Editing a minibinder against phosphoglycerate mutase

The target is 2,3-bisphosphoglycerate-dependent phosphoglycerate mutase from Pseudomonadota.

Target sequence: MNPLERRGRDFVARHGETVFNAARRLQGDAPHTPLTRAGFAQAEEMGRALRDFLGPRPKLTMYASATGRALQTLAIIAEHLELDWHEAHHDNRLTEIGMGAWGGRYYADVIGEFGPVVDERGLLRCAPDGERYEAIAARVSSWLDDTSNDDGDRLVIMHGISSRVMRGVMTGAPMDPCGAPVLPGHPQGTVTMIERGRETVVHLGAGYAPA

Starting binder sequence: FDWFEDLEDDEIDEYIIFDALDRLSILAVVELDEFLEEKVKEVYKKIREGGGLSEEVKEEVIRDLREIVEYVKENH

Predicted starting complex, target first:
Amino acid sequence: MNPLERRGRDFVARHGETVFNAARRLQGDAPHTPLTRAGFAQAEEMGRALRDFLGPRPKLTMYASATGRALQTLAIIAEHLELDWHEAHHDNRLTEIGMGAWGGRYYADVIGEFGPVVDERGLLRCAPDGERYEAIAARVSSWLDDTSNDDGDRLVIMHGISSRVMRGVMTGAPMDPCGAPVLPGHPQGTVTMIERGRETVVHLGAGYAPA
Amino acid sequence: FDWFEDLEDDEIDEYIIFDALDRLSILAVVELDEFLEEKVKEVYKKIREGGGLSEEVKEEVIRDLREIVEYVKENH
């Protein structure tokens, strides 16, 4: 699929703050890290912003990572848009970077044991037994290929790192040879719109920026 | 952050602003620098409350980022 030639707009969203984000714990692909009160407030703001942008009952196909936090975020947004949450498509290819040995651990503990957890560009290093960036690029590209017949507007609820990779693929942004994203990450609760390879921030979230 | 310091104001676009903010927020967490974290949050807040990066907000944000980058250079 050539994302630069797609007619529909893609609204790529980062879920609201979770209990792991607030505690500065690495969550990765953990399925059961629920939103905080602030996370629900961020989802509320995302819903209002998208409602203001799109109006009620837009012609919009909903997709989400199969994680609870993405589905909780989507539930609030769908209500604001007057769309049926049960019609959303769930897909594990949209899930966050696998954290391997770092999953569930506190940032401070991992830094103390392994040293710096970001590289010279500020990108999260791949954890022992964790997912590599090129694997993320492959699975998000697979999703884009499988949904290439969808020519309409889409809402996609994702995560900090995985959305960053998908945004890179969808805009044709430069990527290093291992698939690591060049595009910046955004705070929890952020919605970007991608149209014909051009990205615009529709709503900047109030959440914590790091993954 | 030499790459950011070396840019003229008219070369700094929305992408560069968000890239700088992202990297600074990560540094604040890694270095456990609460002062840096609060400064970065203040810039994000200005963008949110300004309704995005209008010309006026963008000029203020660039000035803020230059001050934050200077702080980082002196302290990290």
């Amino acid at each position: 699929m050539n994302p630069l030639e797609r007619r529909g707009r893609d609204f790529v969203a980062r879920h609201g703050e979770t209990v792991f984000n607030a505690a500065r714990r690495l969550q990765g692909d953990a399925p059961h890290t629920p939103l905080t009160r602030a996370g629900f407030a961020q989802a509320e703001e995302m819903g209002r912003a998208l409602r203001d942008f799109l109006g009620p009952r837009p012609k919009l196909t909903m997709y989400a990572s199969a994680t609870g936090r993405a589905l909780q975020t989507l539930a609030i947004i769908a209500e604001h848009l007057e769309l049926d949450w049960h019609e959303a498509h769930h897909d594990n290819r949209l899930t966050e970077i696998g954290m391997g040995a770092w999953g569930g651990r506190y940032y401070a503990d991992v830094i103390g044991e392994f040293g710096p957890v970001v590289d010279e560009r500020g990108l999260l290093r791949c954890a022992p037994d964790g997912e590599r960036y090129e694997a993320i690029a492959a699975r998000v590209s697979s999703w884009l290929d499988d949904t290439s017949n969808d020519d309409g507007d889409r809402l996609v609820i994702m995560h900090g790192i995985s959305s960053r990779v998908m945004r890179g693929v969808m805009t044709g942004a430069p990527m290093d040879p291992c698939g690591a994203p060049v595009l910046p990450g955004h705070p929890q609760g952020t919605v970007t719109m991608i149209e014909r390879g051009r990205e615009t921030v529709v709503h900047l979230g109030a959440g914590y920026a790091p993954a | 952050f030499d790459w950011f310091e070396d840019l003229e104001d008219d070369e700094i676009d929305e992408y560069i602003i968000f890239d700088a903010l992202d990297r600074l927020s990560i540094l604040a967490v890694v270095e456990l620098d609460e002062f840096l974290e609060e400064k970065v949050k203040e810039v994000y807040k200005k963008i949110r409350e300004g309704g995005g990066l209008s010309e006026e907000v963008k000029e203020e944000v660039i000035r803020d980022l230059r001050e934050i980058v200077e702080y980082v250079k002196e302290n990290h």

Nothing here is measured: every structure and every effect on binding is a model's prediction.

1. R48V edits binder helix 3, where Arg48 lies against target Leu204 and Ala206 and hydrogen-bonds to the Gly205 backbone. Put simply, R48V is predicted to make the binder stick far less tightly. The candidate has no reliable placement, perhaps because valine lacks arginine's reach and hydrogen-bond donors. The starting design remains the reference.

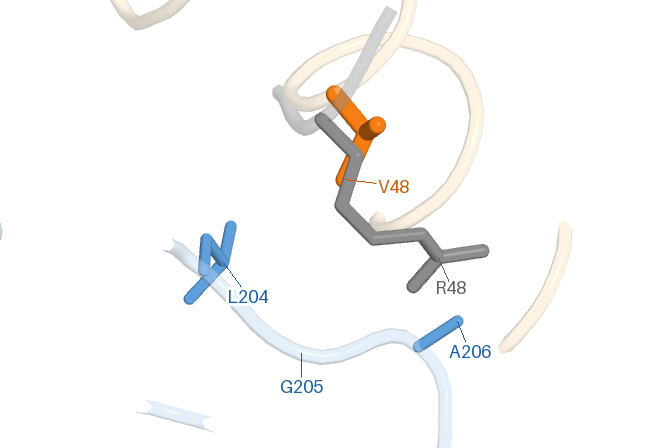
R48V near target Leu204, Gly205 and Ala206, with the old side chain gray, the new one orange and target residues blue. These views use one predicted model apiece and draw its polar contacts as dashes; the text counts only contacts that most of the models share.

2. D19S changes a helix 2 aspartate that only grazes target Pro184. With D19S introduced, predicted affinity holds about steady. Serine grazes the same proline, suggesting that the charge matters little here. The reference stands.

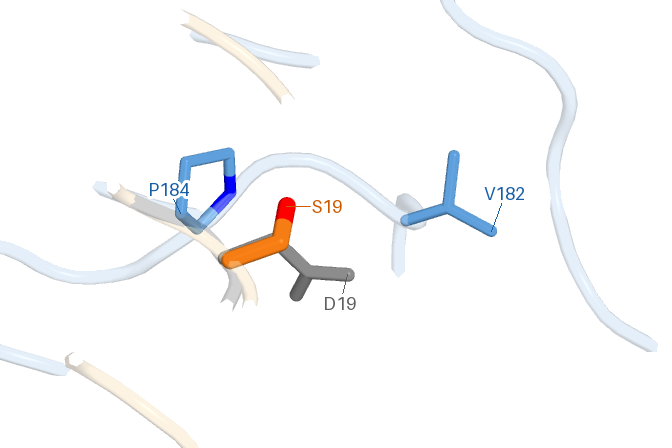
D19S near target Val182 and Pro184.

3. E14L and S25P both alter helix 2, where Glu14 brushes target Val201 and Ser25 brushes target Ala209 and Pro210. The computed outcome is a greatly destabilized complex, and both edits are dropped. No convincing binding arrangement emerges. Proline lacks the amide hydrogen a helix needs, so it is the natural suspect, though neither edit is isolated.

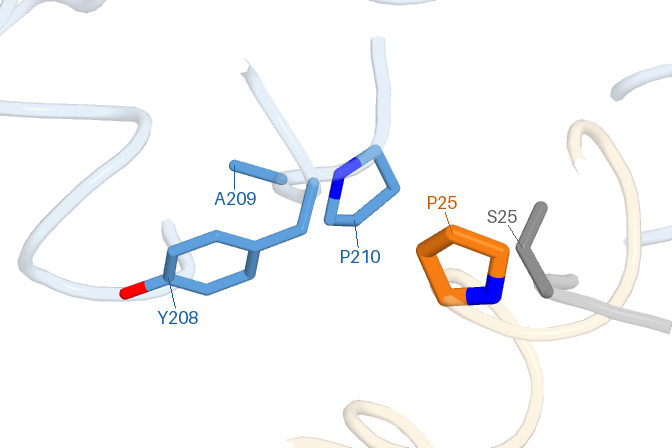
S25P near target Tyr208, Ala209 and Pro210.

4. V72A trims a helix 4 valine with no lasting target contact. As a result of V72A, expected affinity roughly holds. Alanine also stays clear of the target, which probably explains the indifference. The reference keeps valine.

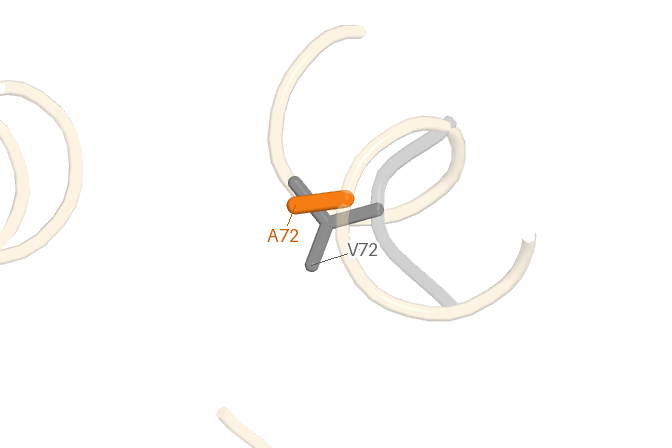
V72A, with no target residue close enough to draw.

5. R48M again replaces the arginine lying along target Leu204, Gly205 and Ala206. The R48M variant's modelled grip is far looser than the reference's. Its placement is again unreliable. Methionine is long and flexible, so length alone seems insufficient, and arginine's polar tip may matter. Arg48 stays.

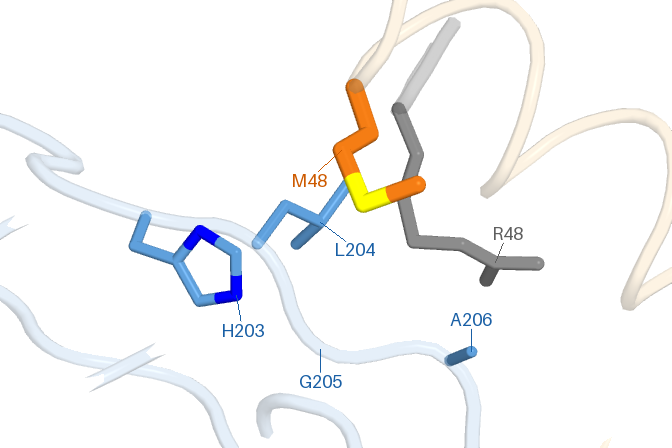
R48M near target His203, Leu204, Gly205 and Ala206.

6. S25G and I26L edit neighbors on helix 2: Ser25 skims target Ala209 and Pro210, while Ile26 rests on target Val118, Gly122 and Pro210. Put simply, the pair is predicted to leave the binder sticking about as before. Leucine keeps the same partners, and Gly25 makes a backbone hydrogen bond to target Tyr208. Glycine's low helix propensity might offset that bond. Neither edit is kept.

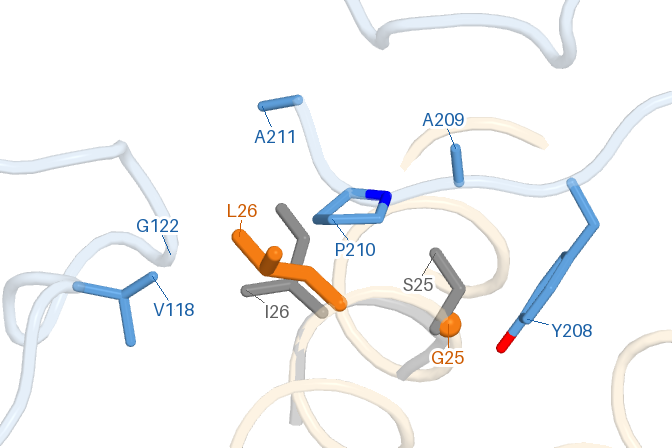
I26L and S25G near target Val118, Gly122, Tyr208 and Pro210.

7. F18I removes a helix 2 ring that nestles among target Pro184, His186, Val201 and Leu204. With F18I introduced, predicted affinity falls steeply. Isoleucine reaches only Pro184, and binder Tyr15 loses its hydrogen bond to the target Val182 backbone. A short, branched side chain apparently cannot span this patch. Phe18 stays.

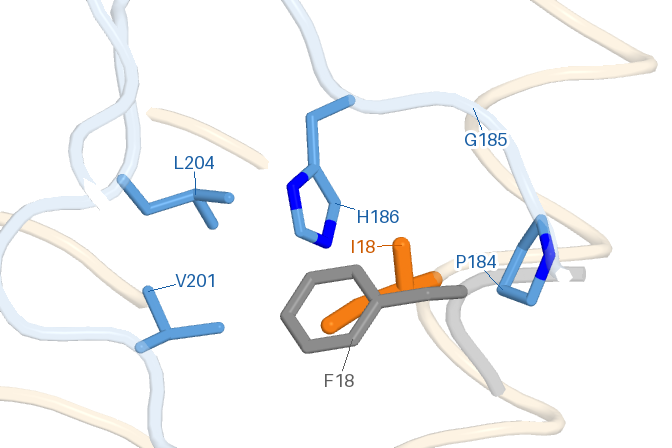
F18I near target Pro184, His186, Val201 and Leu204.

8. V30Q replaces a helix 2 valine that touches target Val118. The modelled outcome is a more stable complex, and this candidate becomes the reference. Glutamine contacts target Pro116 and Val118 and hydrogen-bonds to the backbone of Val117 and Val118. Its amide probably satisfies exposed loop backbone groups, which valine cannot do. Binder Leu32 also gains contact with target Ala108, although Tyr15 loses its bond to target Val182.

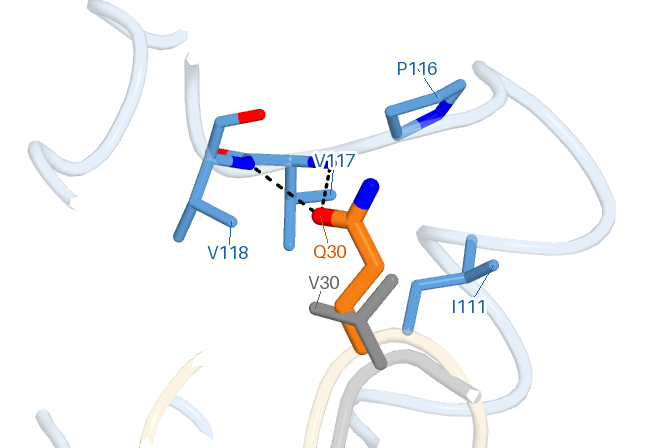
V30Q near target Ile111, Pro116, Val117 and Val118.

9. W3F shrinks a helix 1 tryptophan that has no consistent target partner. As a result of W3F, computed affinity holds roughly level. Phenylalanine just reaches target Glu120, and binder Arg23 gains a hydrogen bond to the target Arg121 backbone, but neither appears to add much. The reference keeps Trp3.

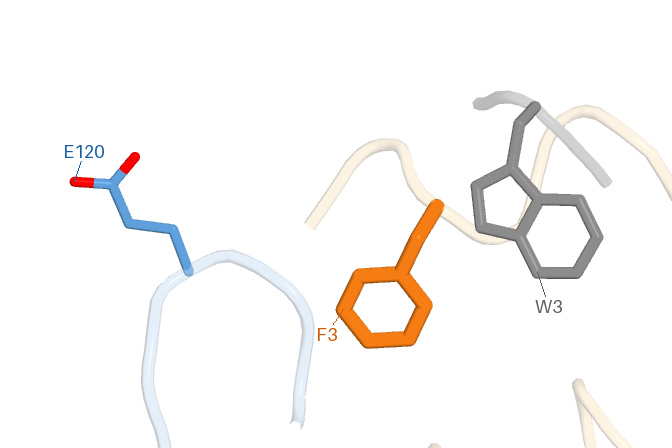
W3F near target Glu120, with the old binder laid onto the new pose.

10. V29L lengthens a helix 2 residue seated against target Tyr107 and Pro210. The V29L variant's predicted grip is tighter, making it the new reference. The partners are unchanged, so the contacts alone do not explain the gain. Leucine may fit between the two rings more snugly, and it generally suits helices better than valine.

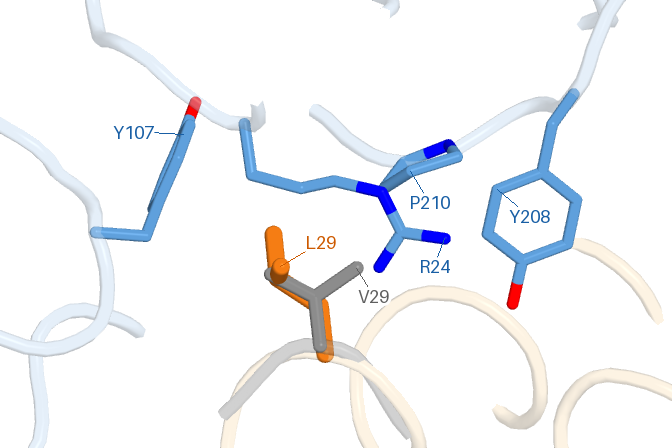
V29L near target Arg24, Tyr107, Tyr208 and Pro210.

11. F18Y adds a hydroxyl to the ring that now contacts target His186, Val201 and Leu204. Put simply, F18Y is expected to leave the binder sticking about as tightly. Tyrosine retains all three partners. Set beside F18I, this suggests that the aromatic ring is what counts. The reference is unchanged.

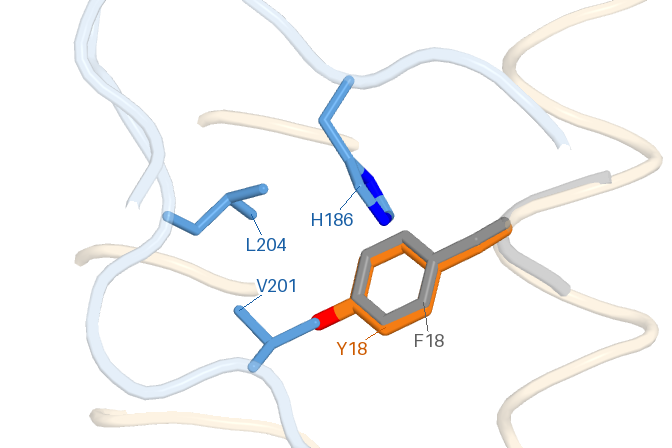
F18Y near target His186, Val201 and Leu204.

12. S25Y and L29I come together. In the reference, Ser25 touches target Tyr208 and makes a backbone hydrogen bond with it, while Leu29 sits on target Tyr107 and Pro210. With both introduced, predicted affinity falls sharply, and neither is kept. Tyr25 still engages Tyr208, but Ile29 loses both partners and merely grazes target Arg24. Binder Leu32 also leaves target Ala108. Crowding at 25 or a poorer shape at 29 could be responsible.

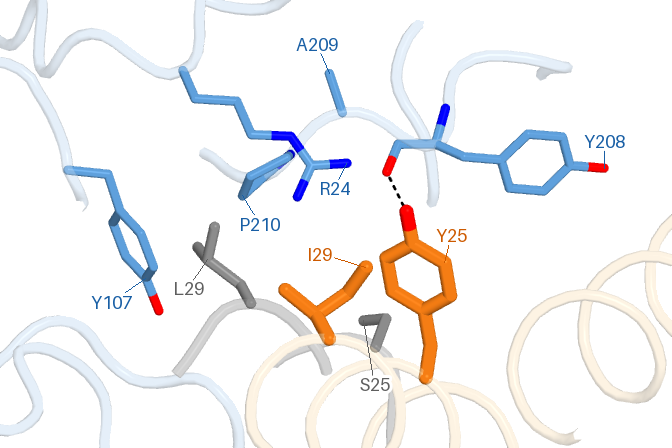
S25Y and L29I near target Arg24, Tyr107, Tyr208 and Pro210.

13. Y44A strips a helix 3 ring that covers target Pro187, Leu204 and Ala209. The computed outcome is a much less stable complex. Alanine scarcely reaches target Leu204 and Gly205, and binder Phe18 loses target His186. The tyrosine probably both buries this nonpolar surface and steadies neighboring contacts. Tyr44 stays.

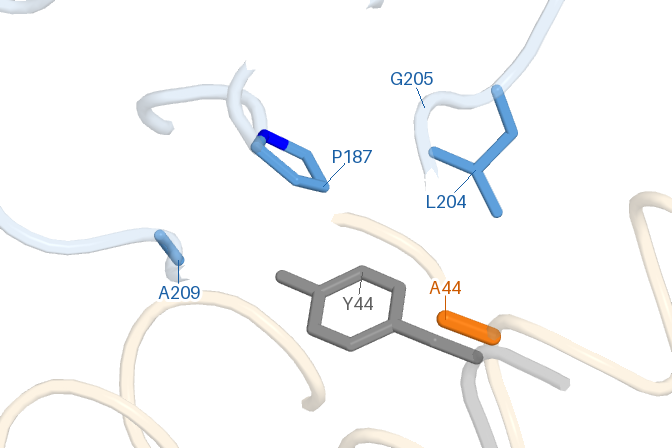
Y44A near target Pro187, Leu204, Gly205 and Ala209.

14. E14Y and L29Y place two tyrosines on helix 2, replacing Glu14, at the fringe of target Val201, and Leu29, against target Tyr107 and Pro210. As a result, expected affinity decreases greatly, and the reference stands. Tyr14 settles on Val201, and Tyr29 keeps leucine's partners while adding target Arg24. However, binder Asp19 and Asp22 lose target Pro184, and Gln30 loses target Pro116. Either ring's bulk might be shifting the helix.

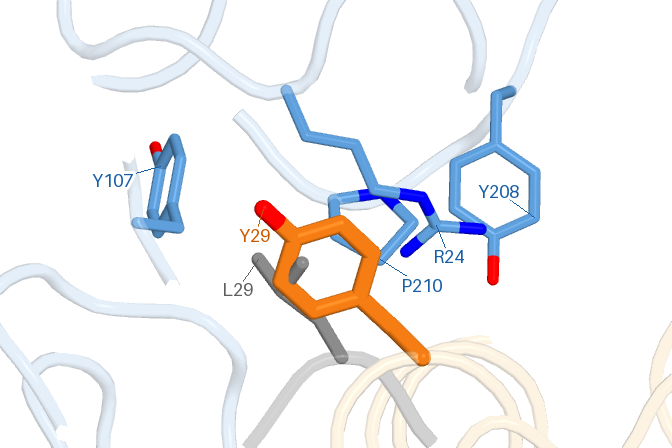
L29Y near target Arg24, Tyr107, Tyr208 and Pro210.

15. I26Q and L32F change Ile26, now against target Val118, Gly122 and Ala211, and Leu32, a loop residue touching target Ala108. This variant's modelled grip is tighter, and it becomes the reference. Gln26 contacts Val118, Gly122 and target Pro210, while Phe32 extends across Ala108 to target Ile111. The ring plausibly buries more of that helix's nonpolar face, but the gain belongs to the pair.

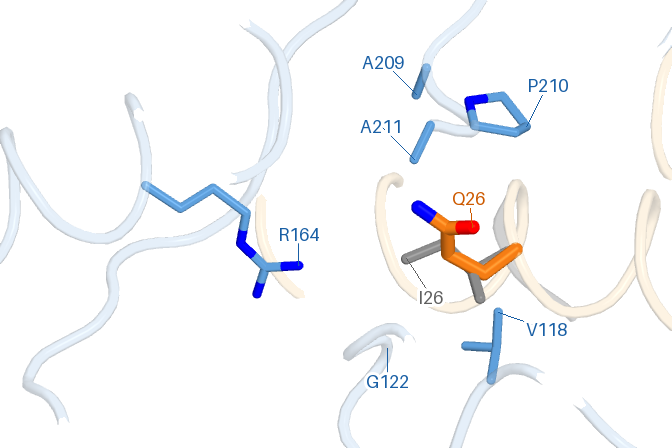
I26Q near target Val118, Gly122, Pro210 and Ala211.

16. D19S returns alongside R48E. Asp19 now rests on target Pro184, and Arg48 on target Leu204, Gly205 and Ala206. Put simply, the pair is predicted to make the binder stick less tightly, so it is dropped. Ser19 only brushes Pro184. Glu48 hydrogen-bonds to target His203 and the Leu204 backbone but leaves Gly205 and Ala206. Losing arginine is the likelier cause, although D19S was neutral only in an earlier background.

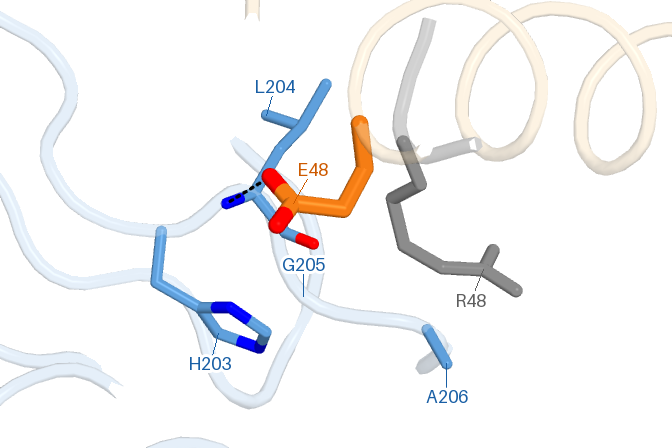
R48E near target His203, Leu204, Gly205 and Ala206.

17. F18L and R48F replace Phe18, against target His186, Val201 and Leu204, and Arg48, along target Leu204 to Ala206. With both introduced, predicted affinity falls a long way, and the reference stands. Leu18 retains only Leu204, while Phe48 contacts target Glu45, His203 and Ala206. Either the missing ring at 18 or the missing arginine could account for the loss.

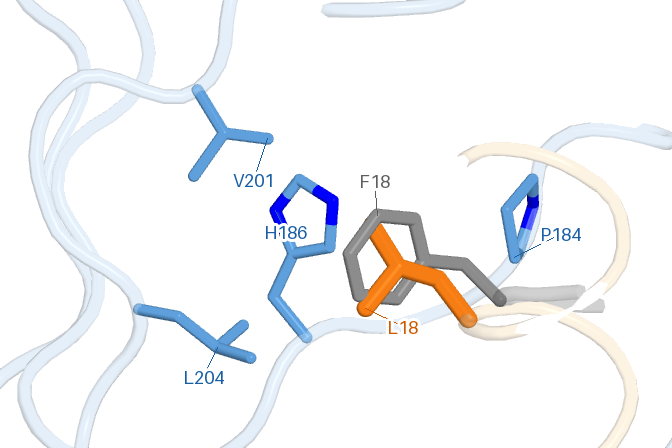
F18L near target Pro184, His186, Val201 and Leu204.

The best design is candidate 15, carrying I26Q, V29L, V30Q and L32F. It is predicted to bind far better than the starting design, with a confidently modelled interface.

Final binder sequence: FDWFEDLEDDEIDEYIIFDALDRLSQLALQEFDEFLEEKVKEVYKKIREGGGLSEEVKEEVIRDLREIVEYVKENH

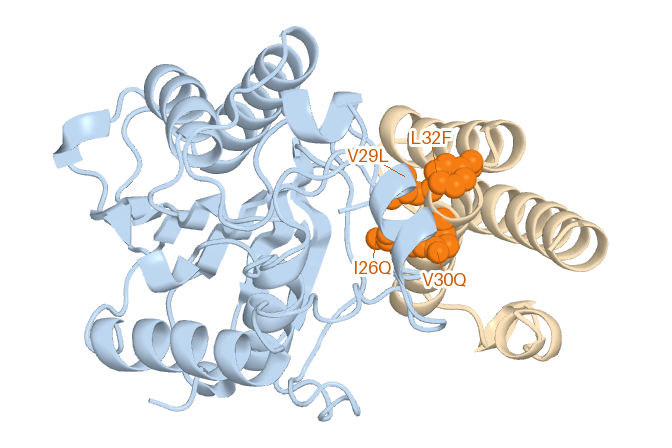
The final complex, with the target pale blue, the binder pale orange and side chains that differ from the start as orange spheres.

For this target, the predictions favor a binder anchored around target Leu204. That means an aromatic ring at binder position 18, tyrosine at 44 and arginine at 48. Binder Asp22 and Glu37 form modelled salt bridges with target Arg164 and Arg24, respectively, though neither was edited.

At the end of helix 2, the predictions favor leucine at 29 against target Tyr107 and Pro210, and glutamine at 30 to hydrogen-bond with the target backbone around Val117. Gln26 and Phe32 are favored as a pair, while positions 3, 19 and 72 tolerate the single edits tried. The predictions argue against losing the rings at 18 or 44 and against replacing Arg48. More tentatively, since these edits came in pairs, they disfavor proline or tyrosine at 25, isoleucine or tyrosine at 29, and leucine or tyrosine at 14.